User: The target is the BRCT domain of DNA ligase from Synechocystis sp.

Target sequence: TDSGKLKGKTFVLTGTLPNLSRLEAQELIEQSGGKVTSSVSTKTDYVLLGDKPGSKAAKAESLGIKLLSEAEFLQLLEP

Starting antibody Fv: VH: EVQLVQSGAEVKKPGESLKISCKGSGYDSILDSFGWVRQMPGKGLEWMGDILLIFSRAYYSEKFKVQVTISADKSISTAYLQWSSLKASDTAMYYCARIDLPSPPGLAYWGQGTLVTVSS VL: DIVMTQTPLSLSVTPGQPASISCRSSQSLLNYFGKDYLHWYLQKPGQSPQLLIYEASNRFEGVPDRFSGSGSGTDFTLKISRVEAEDVGVYYCMQSRFRQYTFGQGTKVEIK

Reply: All structures and outcomes here are computed rather than measured, with binding predicted from a model's score for the interface.

User: Numbering sequentially along each chain, with H: and L: marking antibody residues and no prefix on the target's, how does L:Y37F + L:R97L fare?

Reply: It ranks better and becomes the parent, the design that further mutations build on. In CDR-L1, L:Tyr37 has no consistent contact, whereas phenylalanine, lacking the hydroxyl, rests against the target's Pro18. In CDR-L3, L:Leu97 trades the arginine's salt bridge to Asp51 for packing against it. Elsewhere, H:Tyr59 moves its hydrogen bond from the Asn19 backbone to Ser21, and hydrogen bonds to Gln75 and Glu78 disappear. Nonpolar packing may suit these target loops, but neither mutation can be credited alone.

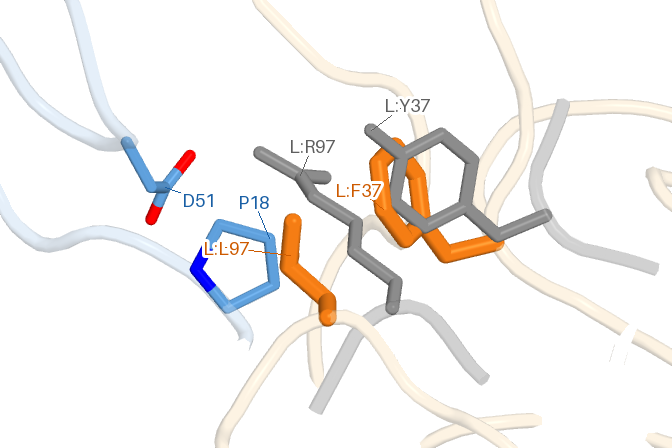
L:Y37F + L:R97L beside Pro18 and Asp51, with old side chains gray, new ones orange and target residues blue. Each close-up shows one of several predicted models, with close polar atoms joined by dashes; the text counts only contacts that most of the models share.

User: What about L:Y32I?

Reply: This candidate ranks worse than the parent. L:Tyr32 in CDR-L1 lies against Leu49, Pro53, Ala57 and Leu67 and hydrogen-bonds to Glu61. Isoleucine keeps only Leu49 and Pro53, adding a backbone hydrogen bond to Asp51. The shorter side chain probably cannot span this hydrophobic patch, and it has no hydroxyl for the glutamate.

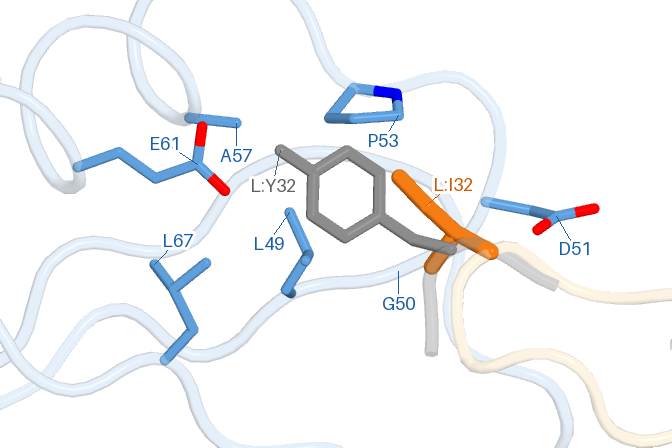
L:Y32I with the target's Leu49, Asp51, Pro53, Ala57, Glu61 and Leu67.

User: And H:F55K + L:Y101W?

Reply: It is far inferior by the score. In the parent, H:Phe55 in CDR-H2 covers the helical residues Glu24, Glu27 and Leu28, while L:Tyr101 in CDR-L3 hydrogen-bonds to Asn19. The candidate cannot be placed reliably on the target, so there are no new contacts to explain the drop or apportion blame.

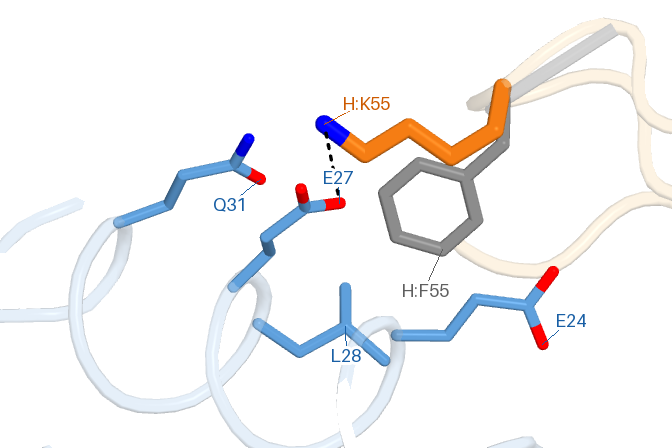
H:F55K with the target's Glu24, Glu27 and Leu28.

User: How does L:F37L do?

Reply: It is expected to be a weaker binder. Leucine loses the contact that L:Phe37 makes with Pro18, and H:Tyr59 lets go of Ser21 and Glu24. Aromatic faces often sit well against proline, which may be why a smaller hydrophobic side chain falls short.

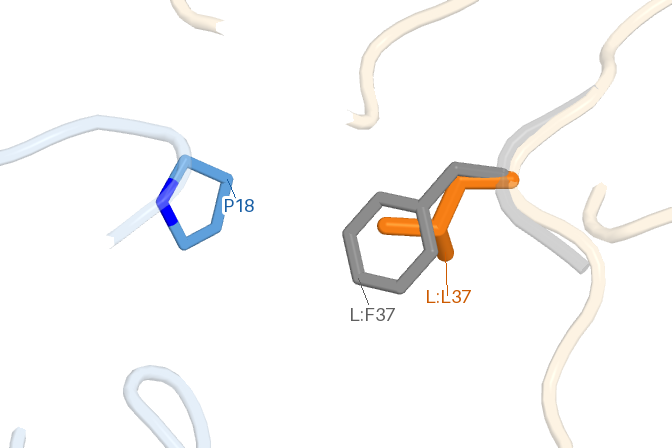
L:F37L beside the target's Pro18.

User: What happens with H:F55H + L:F33I?

Reply: That pair ranks far worse. It replaces both the ring on the Glu24 helix and the CDR-L1 ring that contacts Leu49, Leu67, Leu68 and Ser69. Losing hydrophobic surface at two sites is a plausible cause, but the modelled complex is too uncertain to show what either replacement does.

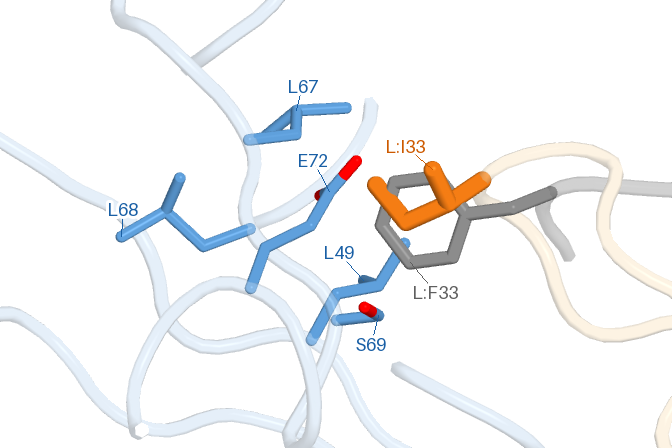
L:F33I with the target's Leu49, Leu67, Leu68 and Ser69.

User: What does H:L52I do?

Reply: It is superior by the score and becomes the new parent. H:Leu52 in CDR-H2 only grazes Leu20 and Glu24; isoleucine does the same and also brushes Asn19, while H:Leu31 loses its packing against Leu74. Moving the branch closer to the backbone might alter how the loop sits, but the contacts do not explain the gain.

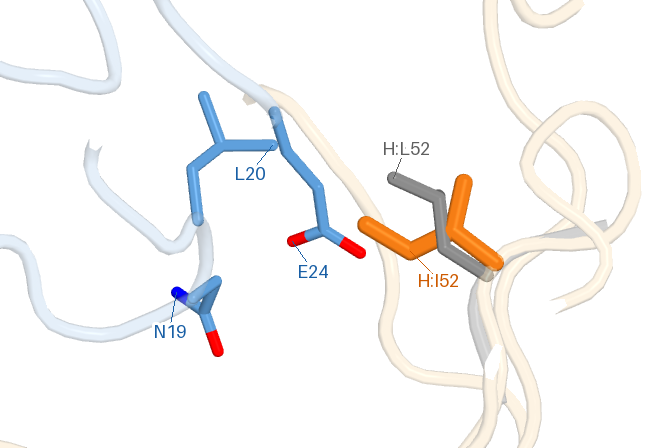
H:L52I near the target's Asn19, Leu20 and Glu24.

User: How about H:R57S?

Reply: It ranks worse than the new parent. Arginine and serine both make only marginal contact with Glu24 from this CDR-H2 position. However, H:Tyr59 loses Ser21 and H:Pro102 loses Glu78, so the cost may be indirect, despite new light-chain contacts with Thr16 and Asn19.

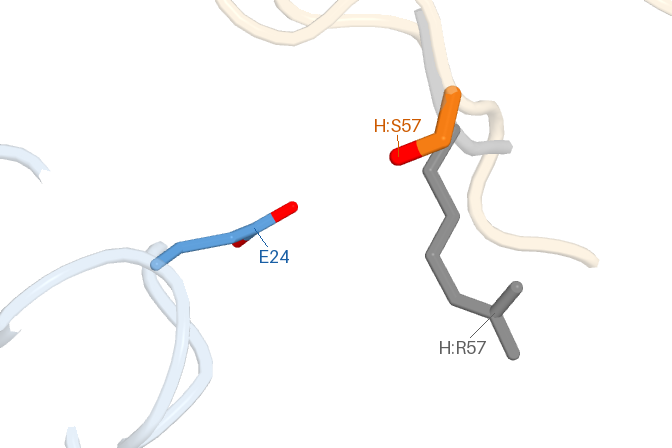
H:R57S near the target's Glu24.

User: And H:F55L + L:Y101H?

Reply: A weaker binder is expected. H:Leu55 keeps Glu24 and Leu28 but misses Glu27. L:His101 lacks the tyrosine's hydrogen bond to Asn19, only skimming that residue and Pro18. Other hydrogen bonds are gained and lost, and this pair alone cannot show which mutation matters.

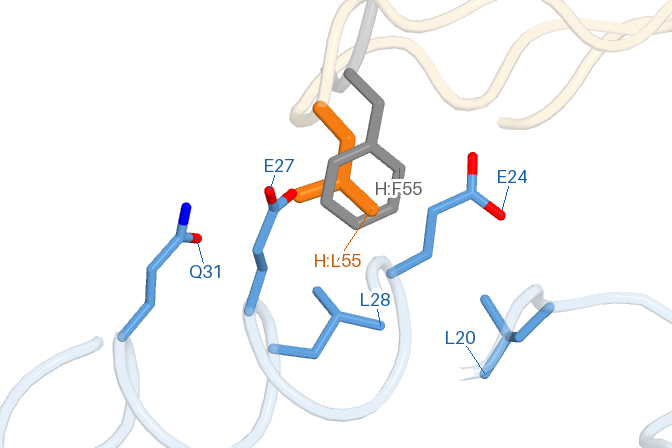
H:F55L with the target's Glu24, Glu27 and Leu28.

User: What about H:F55L by itself?

Reply: It too is inferior by the score. The Glu27 contact disappears again, and although H:Ser29 gains a hydrogen bond to Glu78 and H:Leu31 meets Leu74, they do not make up the difference. The broad phenyl ring seems to cover this helix better than leucine can.

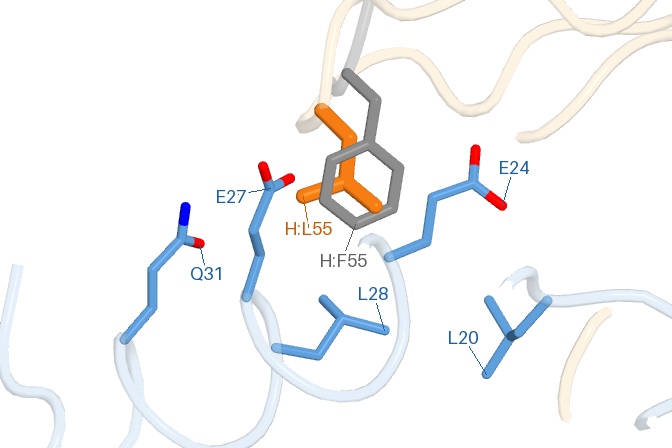
H:F55L beside the target's Leu20, Glu24, Glu27 and Leu28.

User: And H:F55L + L:F98Q?

Reply: This candidate ranks far worse. Besides the loss of Glu27 at H:55, glutamine in CDR-L3 retains only a faint contact with Pro18, where L:Phe98 brushes both Pro18 and Asp51. H:Tyr59 also loses Ser21. The drop exceeds that of H:F55L alone, suggesting that L:Phe98 contributes more than its sparse contacts imply, at least in this combination.

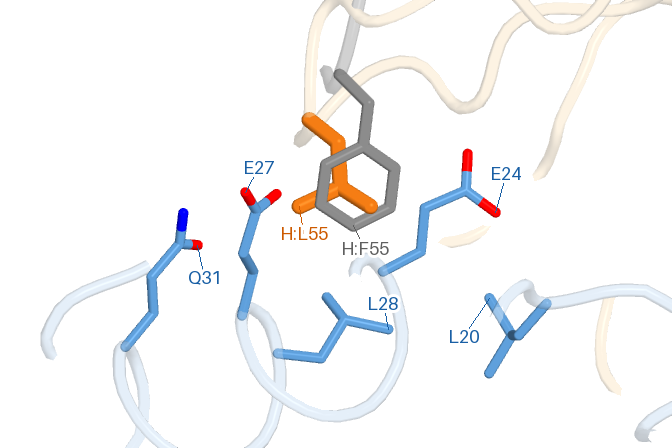
H:F55L near the target's Glu24, Glu27, Leu28 and Gln31.

User: How does H:L31N compare?

Reply: It is expected to be a much weaker binder. H:Leu31 in CDR-H1 sits just within reach of Leu28 and Leu74, whereas asparagine lightly touches Thr1 and Glu78. The hydrogen bonds from H:Tyr59 to Ser21 and from L:Gln27 to Lys52 also vanish. A polar amide may be poorly suited to the space near two leucines, though such light contacts hardly explain so large an effect.

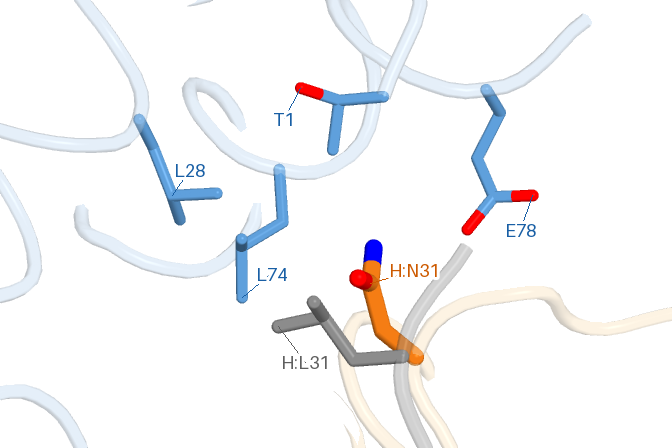
H:L31N with the target's Thr1, Leu28, Leu74 and Glu78.

User: What comes of H:S33T + H:F55L?

Reply: By the score, it is far inferior. Neither serine nor threonine at H:33 in CDR-H1 consistently touches the target. H:Leu55 again misses Glu27 and H:Tyr59 loses Ser21, while contacts form with Thr1, Leu74 and Glu78. Since H:F55L alone costs less, threonine's extra methyl may disturb the antibody's own packing.

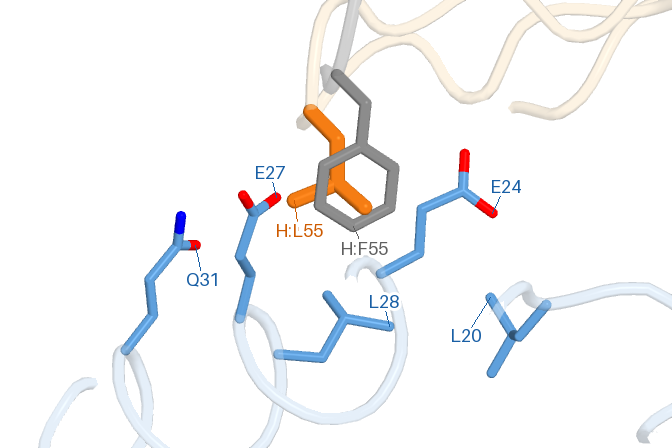
H:F55L alongside the target's Glu24, Glu27 and Leu28.

User: And H:Y59V + L:Y32F?

Reply: It ranks far worse. In CDR-H2, valine gives up the contacts of H:Tyr59 with Ser21 and Glu24. L:Phe32 keeps Leu49 and Leu67 but loses Pro53, Ala57 and, having no hydroxyl, the hydrogen bond to Glu61. Each tyrosine combines packing with a polar contact, and either loss could drive the result.

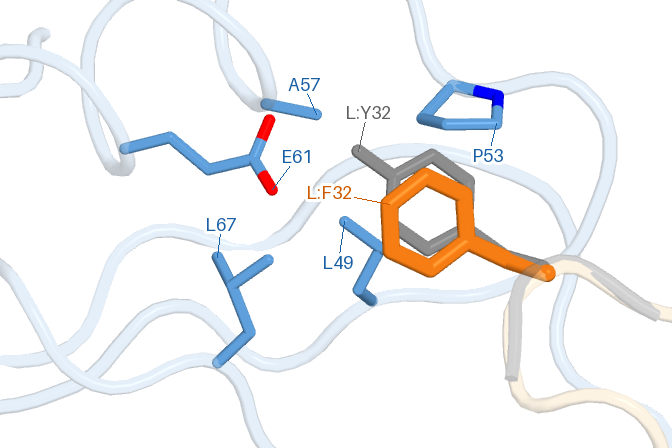
L:Y32F with the target's Leu49, Pro53, Ala57, Glu61 and Leu67.

User: What about H:R57S + L:Y101H?

Reply: It ranks about level with the parent, which is retained. H:Ser57 loses the arginine's faint contact with Glu24, and L:His101 merely brushes Pro18 instead of bonding to Asn19. H:Tyr59 loses Ser21, while L:Arg99 gains a hydrogen bond to the Asn19 backbone. Because H:R57S alone ranks worse, histidine appears to offset its cost, for reasons the contacts leave unclear.

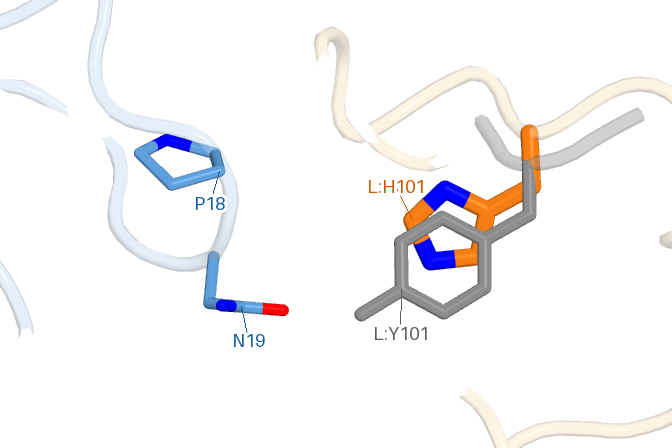
L:Y101H beside the target's Pro18 and Asn19.

User: How does L:F37M fare?

Reply: The candidate is inferior by the score. Methionine fails to hold Pro18, although H:Arg57 picks up Leu23 and L:Phe98 picks up Thr16. Tyrosine, leucine and methionine all lack a lasting contact here, which suggests a preference for a plain phenyl ring.

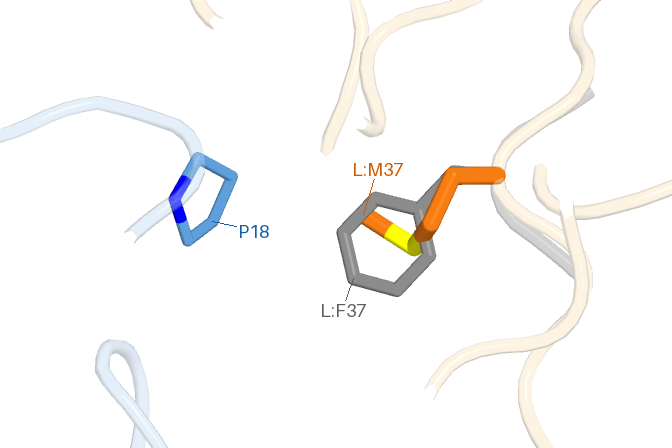
L:F37M beside the target's Pro18.

User: Which design is best overall?

Reply: The one carrying H:L52I + L:Y37F + L:R97L. It ranks far better than the starting antibody, and its interface is predicted with moderate confidence.

Final sequence: VH: EVQLVQSGAEVKKPGESLKISCKGSGYDSILDSFGWVRQMPGKGLEWMGDIILIFSRAYYSEKFKVQVTISADKSISTAYLQWSSLKASDTAMYYCARIDLPSPPGLAYWGQGTLVTVSS VL: DIVMTQTPLSLSVTPGQPASISCRSSQSLLNYFGKDFLHWYLQKPGQSPQLLIYEASNRFEGVPDRFSGSGSGTDFTLKISRVEAEDVGVYYCMQSLFRQYTFGQGTKVEIK

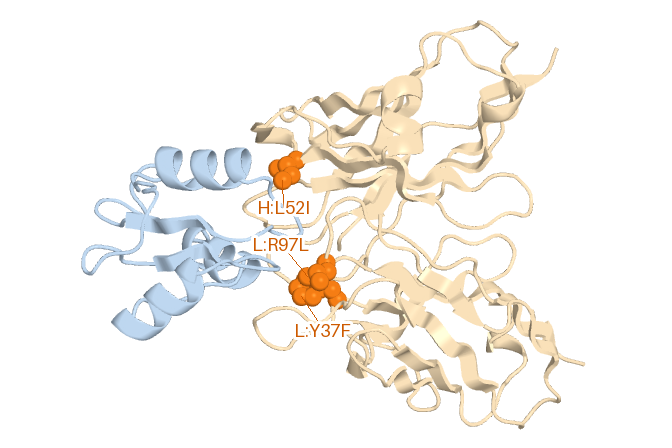
The final complex, with the target pale blue, the antibody pale orange and side chains that differ from the start as orange spheres.

User: What does this target want from a binder?

Reply: The predictions favor aromatic rings at several sites. Phenylalanine suits H:55, against Glu24, Glu27 and Leu28, and L:37, against Pro18. Tyrosine suits L:32, where it covers the Leu49 and Leu67 patch and reaches Glu61. L:Phe33 on that same patch and H:Tyr59 by Ser21 also look worth keeping, though they are changed only in pairs.

H:Leu101 and H:Pro102 in CDR-H3 pack around Leu74, L:Arg99 forms a salt bridge with Glu24, and L:Gln27 bonds to Lys52, but no candidate tests these positions. The bond from L:Tyr101 to Asn19 seems dispensable in at least one combination.

Where contact is lighter, the predictions favor isoleucine at H:52, leucine at H:31 and, with L:Tyr101 present, arginine at H:57. They argue against shrinking the rings at H:55, L:32 and L:37, putting a polar amide at H:31, or assuming that a residue with little target contact is free to change.